Designing a nanobody against a bacterial HTH cro/C1-type domain-containing protein

How can a binder cover a nonpolar patch while satisfying the charged and polar groups around it? That was the problem posed by this site on a bacterial HTH cro/C1-type domain-containing protein. Its helices presented phenylalanine, leucine and valine beside aspartate, histidine and arginine, and its loops exposed backbone groups.

The target sequence was: MSNSSTTTDADRIDPIHPGEVLMEDFIEGFGITQNKLATAIGVPPRRINEIVHGKRGITADTAVRLAKYFGTSAELWMNLQSHYELRLERRALREQLESIVPLQSVA

The starting nanobody was: EVQLVESGGGLVQPGGSLTLSCAASGSTSGILYTAWYRQAPGKKRELVAGIEGNRPMGYADSVKGRFTISRDNAKNSVYLQMNSLRAEDTAVYYCAVLQLLEDFKYHWGQGTLVTVSS

Here is the predicted structure of the unmutated complex.
């Protein structure tokens, strides 16, 4: 199954990890294995496994390696990761953010 | 909402060529990449090729060297040039985009049938 059921509603707690995109669209999509990818980009297979299972983020180091191997930009991977982190942080900081007054809203 | 319309499918002889087109319209901001997939009867849908902006991404091994993905920004369209077609290339071809707004969302076209037969 290549599609996962996702929601973009702000009430959703679990945003999609970029490892899901890596696994479904790239690893499975191009018919390679996690071990083949890890070997090809010079990282331990456990790093790839942890990323695809949502237990490890995509760092800039990994992003550059993935970009070289798959022919993408490194920015593709960093944008996926940054979006994921921001979604998690906005949820975690919901109450703290309500106490921050935007500079432009002070009348 | 982004809308995708595929065209260019048809019947072609083995060894022949076709060009598939995927025209995007509507809310196209936040599109990270566009990809072509295909699905033959009784088989899983498989990725064929992808493109980020004007930069082709990888190709499935089964089509490498025969298919080329490209983009025409003026027409907001992505193309799949298919050369040296074989019977096993027979499938419904779908274009899809990964769009990042609040979260990741895939949008799919309706599909266009390619039949390779003598």
């Amino acid at each position: 199954m290549s599609n996962s059921s996702t929601t973009t509603d702000a009430d959703r707690i679990d945003p999609i990890h970029p490892g899901e995109v890596l696994m479904e669209d790239f690893i499975e999509g191009f018919g390679i294995t996690q071990n083949k990818l890890a070997t090809a980009i010079g990282v331990p297979p456990r790093r790839i496994n942890e990323i695809v299972h949502g237990k490890r983020g995509i760092t800039a180091d990994t992003a550059v390696r993935l970009a070289k191997y798959f022919g993408t930009s490194a920015e593709l991977w960093m944008n996926l990761q940054s979006h994921y982190e921001l979604r998690l942080e906005r949820r975690a900081l919901r109450e703290q953010l309500e106490s921050i007054v935007p500079l432009q809203s002070v009348a | 909402e982004v809308q995708l319309v595929e065209s260019g499918g048809g019947l072609v002889q083995p060894g022949g060529s076709l060009t598939l087109s995927c025209a995007a319209s509507g809310s196209t901001s936040g599109i990270l990449y566009t990809a072509w997939y295909r699905q033959a009867p009784g088989k899983k849908r498989e990725l064929v090729a992808g493109i980020e902006g004007n930069r082709p991404m990888g190709y499935a091994d089964s089509v490498k060297g025969r298919f080329t993905i490209s983009r025409d920004n003026a027409k907001n369209s992505v193309y799949l040039q298919m050369n040296s077609l074989r019977a096993e290339d027979t499938a419904v071809y779908y274009c899809a985009v990964l769009q990042l707004l609040e979260d990741f969302k895939y949008h799919w076209g309706q599909g266009t049938l390619v039949t390779v037969s003598s």

Every structure and outcome here was predicted, and none rests on a binding measurement. Residues are numbered sequentially along each chain, without an antibody numbering scheme. Each variant made one replacement in the incumbent, the best design up to that point, and was compared with it.

1. The first replacement was p.Tyr106Val in CDR3, where the tyrosine lay against the target's Asp25 and hydrogen-bonded to it. The variant ranked lower and was set aside. Its position on the target could not be modelled reliably. Valine's side chain cannot form hydrogen bonds, so leaving the aspartate short of a partner was a plausible cause.

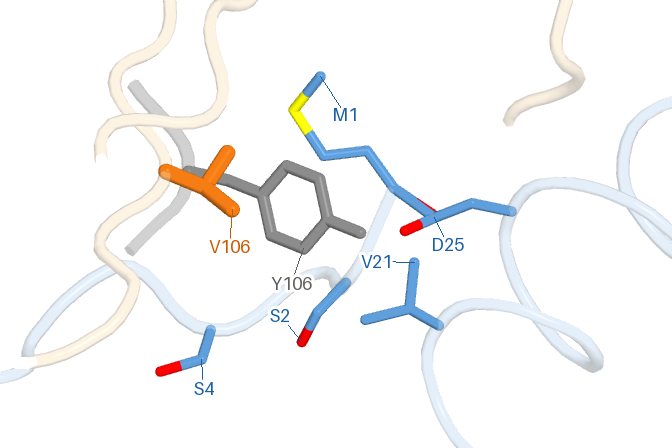
The p.Tyr106Val replacement, with the old side chain in gray, the new in orange, and target residues including Val21 and Asp25 in blue. The close-ups each come from a single predicted structure, whose polar contacts are dashed; the text goes by what most predictions agree on, which may be fewer bonds.

2. In CDR2, p.Gly58Ala added a methyl group to a residue whose backbone hydrogen-bonded to that of the target's Phe70. This variant ranked far higher and became the incumbent. Alanine kept the bond and also nestled against Phe70. The methyl probably filled a small gap, and may have steadied the backbone, since alanine is less flexible than glycine.

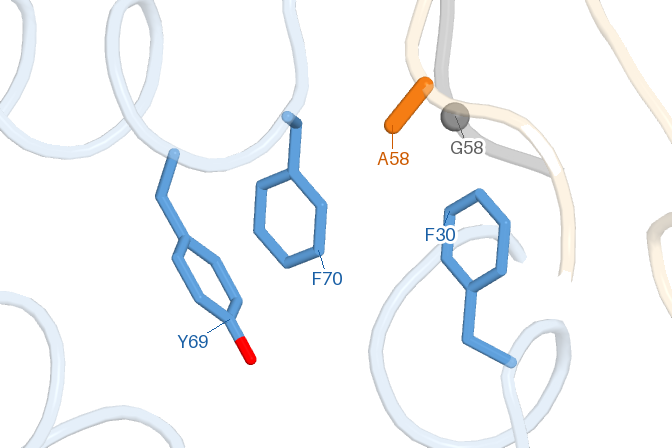
The p.Gly58Ala replacement beside target residues Phe30, Tyr69 and Phe70.

3. Next came p.Leu100Met, at a CDR3 leucine resting on the target's Leu80 and His83. The ranking hardly moved, and leucine stayed. Methionine retained only the His83 contact, while the binder's Phe104 traded target Val21 for His83. One nonpolar chain apparently served about as well as the other.

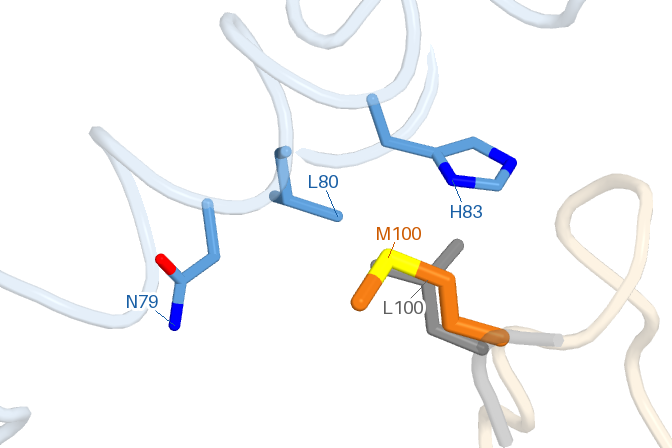
Target residues Asn79, Leu80 and His83 around p.Leu100Met.

4. With p.Tyr33Asp, an acid replaced a CDR1 tyrosine that hydrogen-bonded to the target's Asp25 and leaned on Phe26 and Leu76. The result ranked far lower than the incumbent. No dependable model of the complex emerged. Losing the ring, losing the hydrogen bond and bringing negative charge toward Asp25 could each have contributed.

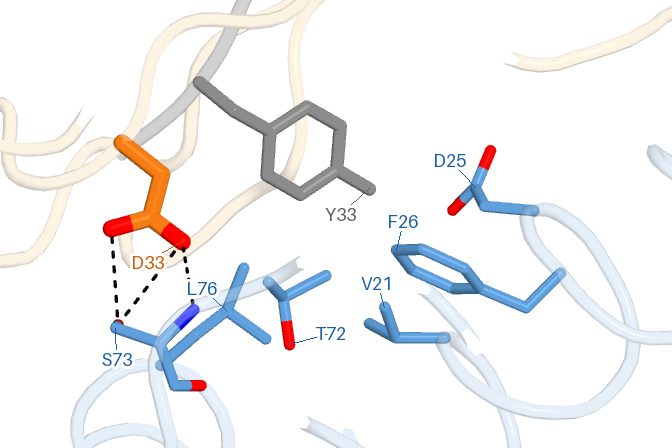
The p.Tyr33Asp replacement with target residues including Asp25, Phe26 and Leu76.

5. The replacement p.Glu52Gly removed a CDR2 side chain that sat against the target's Ser73 and hydrogen-bonded to both its backbone and its hydroxyl. It ranked far lower, so glutamate was kept. The variant could not be placed with confidence. Glutamate likely anchored this target loop in a way that glycine could not.

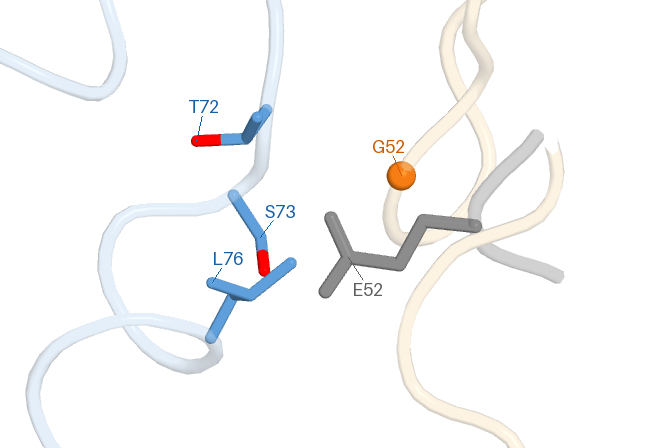
Target residues Thr72, Ser73 and Leu76 near p.Glu52Gly.

6. Back in CDR3, p.Phe104Val changed a residue in contact with the target's Ile16 and Val21. Ranking higher, this variant took over as incumbent, with Ala58 carried along. Valine touched only Ile16, and the binder's Arg55 no longer rested against target Thr72. These contacts did not explain the gain, though a smaller nonpolar group may have fitted more easily.

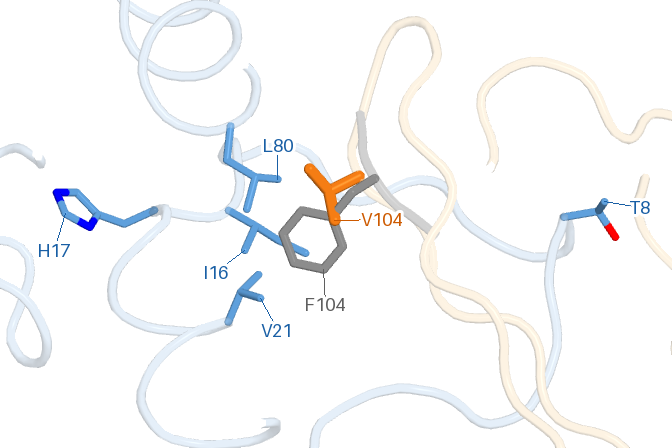
The p.Phe104Val replacement with target residues including Ile16, Val21 and Leu80.

7. Also in CDR3, p.Leu101Gln put an amide in place of a leucine that only grazed the target's His83. The variant ranked about level and was not retained. Glutamine likewise just brushed His83, and the binder's Val104 gained contact with target Leu80. This side chain seemed too peripheral to matter much.

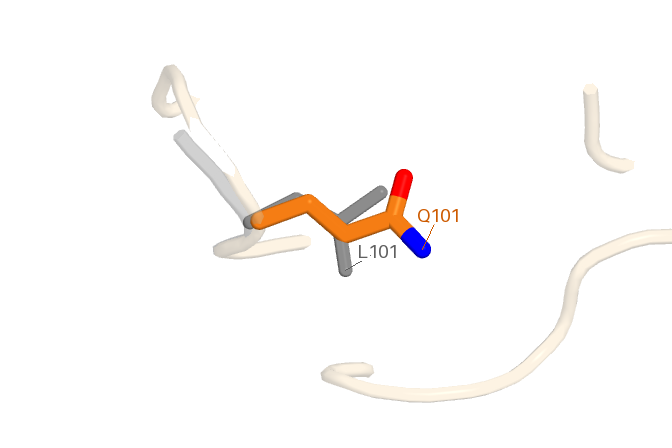
The p.Leu101Gln replacement, with no target residue near enough to be drawn.

8. The replacement p.Asp103Glu lengthened a CDR3 acid that formed a salt bridge with the target's Arg87. Its rank was essentially unchanged, and the incumbent stood. Glutamate lost the bridge and made only glancing contact with target Ala10, His83 and Arg87. The bridge may therefore have contributed little, as is common where water competes for charged groups.

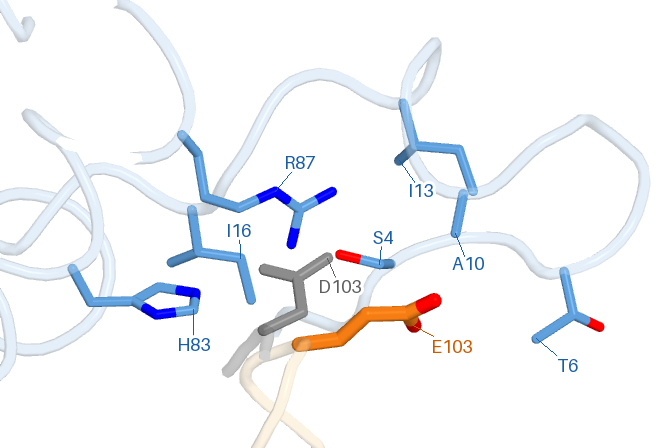
Target residues including Ala10, His83 and Arg87 around p.Asp103Glu.

9. In CDR2, p.Met57Phe introduced a ring where methionine lay across the target's Phe26, Gly71 and Thr72. This ranked lower, and methionine remained. Phenylalanine touched the same residues, while the binder gained a hydrogen bond from Tyr37 to target Asp25 and a contact from Val104 to target Leu80. The contacts left the drop unexplained; perhaps a rigid ring followed the surface less comfortably than a flexible chain.

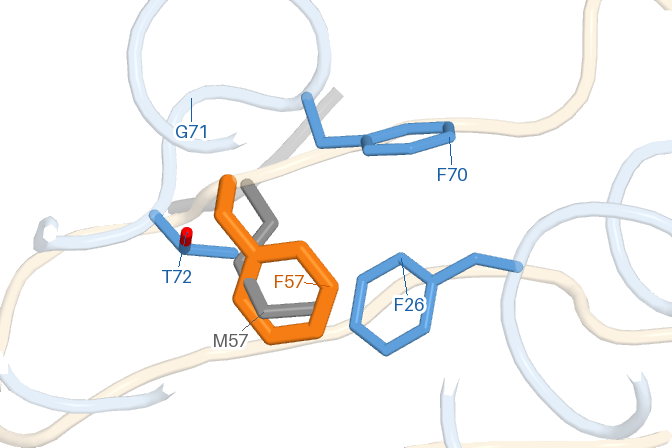
The p.Met57Phe replacement beside target residues Phe26, Phe70, Gly71 and Thr72.

10. The replacement p.Leu100Asn altered the CDR3 leucine that, in this incumbent, touched the target's Asn79 and His83. The variant ranked far lower and was dropped. Asparagine scarcely reached His83, and the nanobody shifted: its Leu32 left target Leu80, and its Glu102 backbone lost a hydrogen bond to target Arg87. A short polar side chain probably lacked the carbon surface that leucine or methionine offered His83.

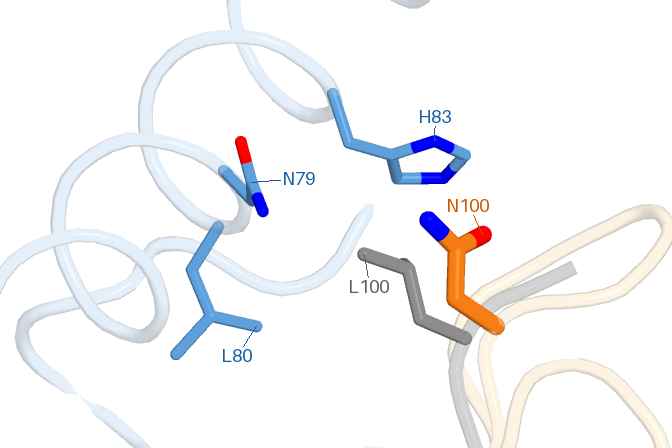
Target residues Asn79, Leu80 and His83 near p.Leu100Asn.

11. With p.Tyr106Asn, a small amide replaced the CDR3 tyrosine that rested on and hydrogen-bonded to the target's Asp25. It ranked higher, and Asn106 joined Ala58 and Val104 in the incumbent. Asparagine preserved the hydrogen bond, the binder's Leu101 backbone bonded to target His83, and its Val104 reached target Leu80. Together with the valine result at position 106, this suggested that a hydrogen-bond donor mattered here and the ring was dispensable.

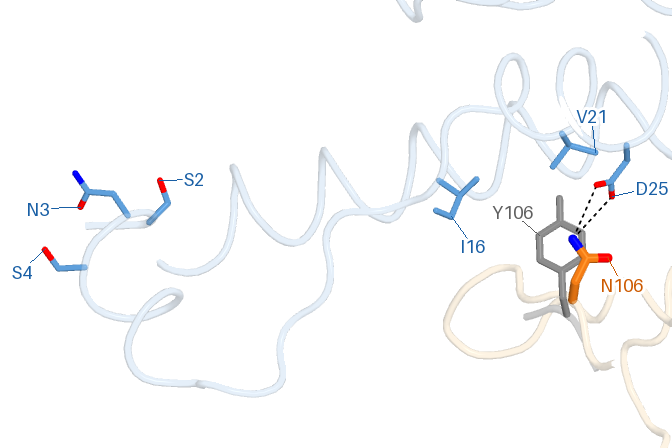
The p.Tyr106Asn replacement with target residues including Ile16, Val21 and Asp25.

12. Then p.Leu98Asp placed an acid at a CDR3 position that met the target's Val21. Against the incumbent it ranked far lower. The new carboxylate lay close to target Asp25, and the nanobody moved, losing Leu100's contact with target His83 and the Glu102 backbone's bonds to target His83 and Arg87. Repulsion between like charges, compounded by lost nonpolar contact, was the likely cause.

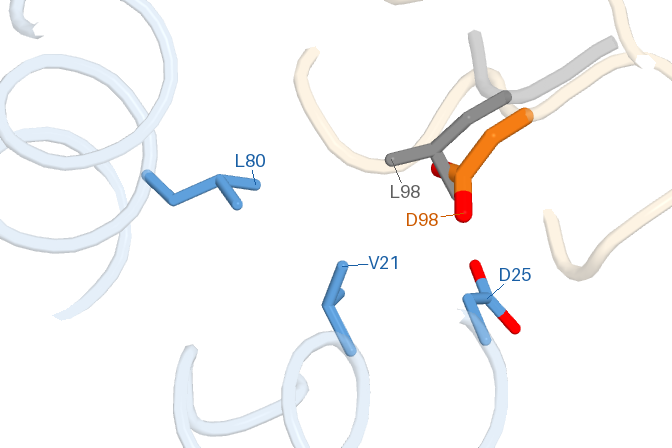
Target residues Val21, Asp25 and Leu80 around p.Leu98Asp.

13. The replacement p.Met57Gln put a polar chain of similar length where the CDR2 methionine covered the target's Phe26, Gly71 and Thr72. This variant ranked far lower and was discarded. Glutamine held only Thr72, and the binder's Glu52 sat less snugly against target Ser73. Flexibility alone was apparently insufficient, with Phe26 favoring a nonpolar neighbor.

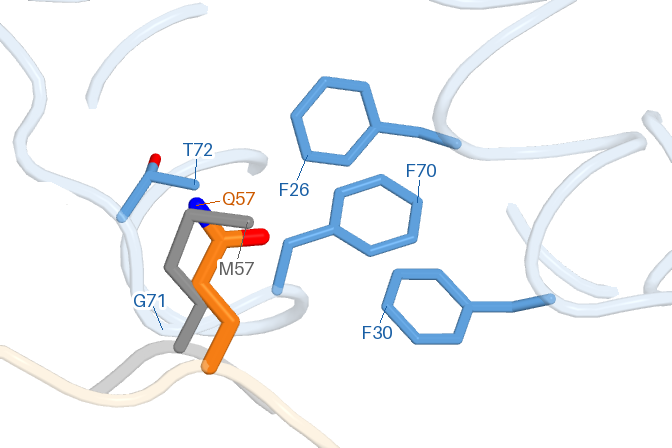
The p.Met57Gln replacement with target residues including Phe26, Gly71 and Thr72.

14. In CDR1, p.Leu32Trp enlarged a side chain lying against the target's Leu76 and Leu80. It ranked lower, leaving the incumbent in place. Tryptophan kept Leu76 but exchanged Leu80 for Glu75 and Asn79. The indole may have been too bulky for leucine's niche, ending up beside more polar residues.

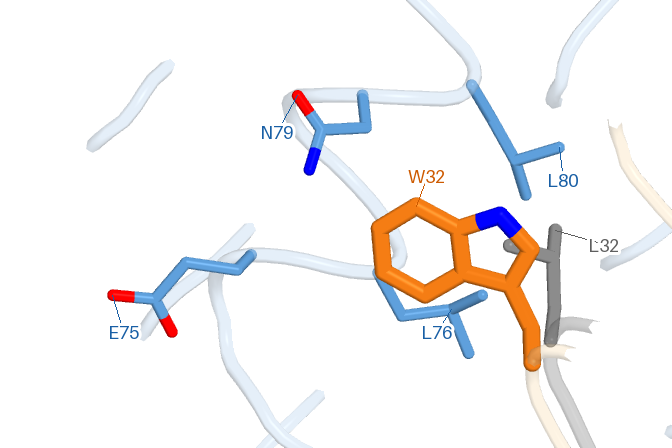
Target residues Glu75, Leu76, Asn79 and Leu80 near p.Leu32Trp.

15. With p.Leu98Tyr, an aromatic side chain replaced the CDR3 leucine next to the target's Val21. The variant ranked lower and was not kept. Tyrosine touched both Val21 and Leu80, and some contacts formed elsewhere, but the binder's backbone at Leu101 and Glu102 lost its hydrogen bonds to the target. The extra bulk probably disturbed the way CDR3 lay along the helix.

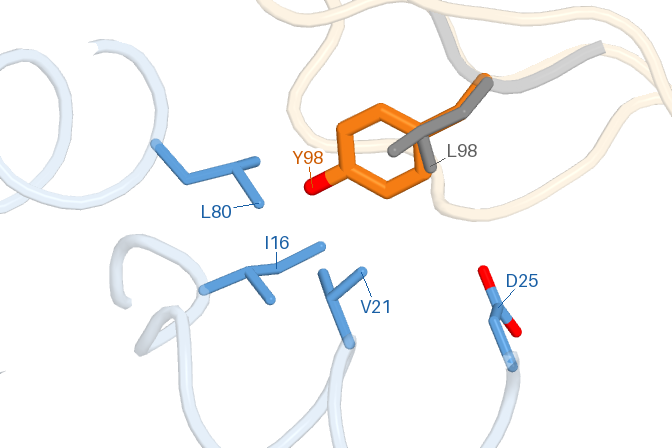
The p.Leu98Tyr replacement beside target residues Ile16, Val21, Asp25 and Leu80.

16. The replacement p.Leu100Glu brought a charge to the CDR3 position now resting on the target's His83. The variant ranked roughly alongside the incumbent, which stayed. Glutamate maintained that contact, and the binder's Val104 also reached His83. Since glutamate was tolerated where asparagine was not, enough carbon chain to lie against the histidine seemed to matter more than an entirely nonpolar side chain.

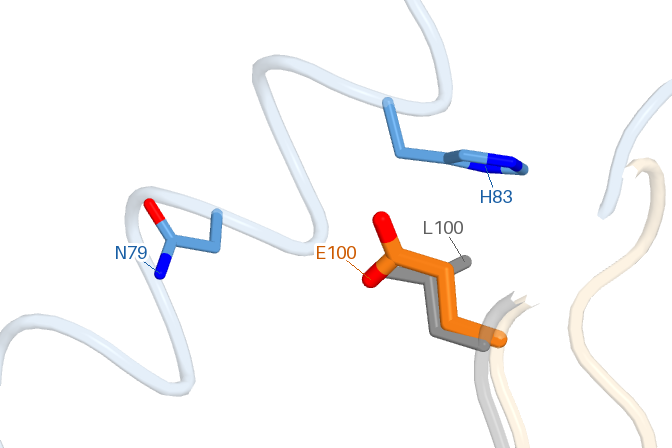
Target residues Asn79 and His83 beside p.Leu100Glu.

The best design overall was variant 11, which combined p.Gly58Ala, p.Phe104Val and p.Tyr106Asn. It ranked far higher than the start, and its interface was predicted with confidence.

Its sequence was: EVQLVESGGGLVQPGGSLTLSCAASGSTSGILYTAWYRQAPGKKRELVAGIEGNRPMAYADSVKGRFTISRDNAKNSVYLQMNSLRAEDTAVYYCAVLQLLEDVKNHWGQGTLVTVSS

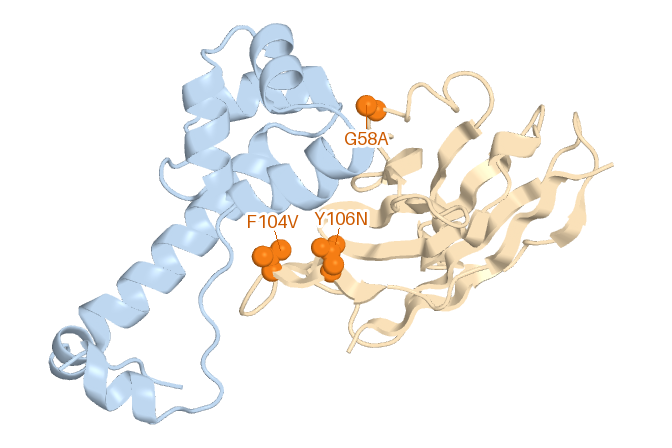
The final complex, with the target pale blue, the binder pale orange, and the side chains that differ from the start as orange spheres.

What did this target want from a binder? The predictions favored hydrogen-bond donors facing its Asp25, supplied by the binder's Tyr33 and Asn106, and glutamate at binder position 52 to hold its Ser73. Around these polar anchors, they favored modestly sized nonpolar side chains on the binder: Ala58 against target Phe70, Met57 against Phe26, Leu32 against Leu76 and Leu80, Leu98 against Val21, and Val104 against Ile16 and Leu80. Binder position 100 accepted leucine, methionine or glutamate against target His83, while positions 101 and 103 tolerated the replacements tried.

The predictions disfavored acids near the target's Asp25, large rings at binder positions 32, 57 and 98, glutamine at 57, asparagine at 100, and any replacement that stripped a polar anchor of its hydrogen bonds.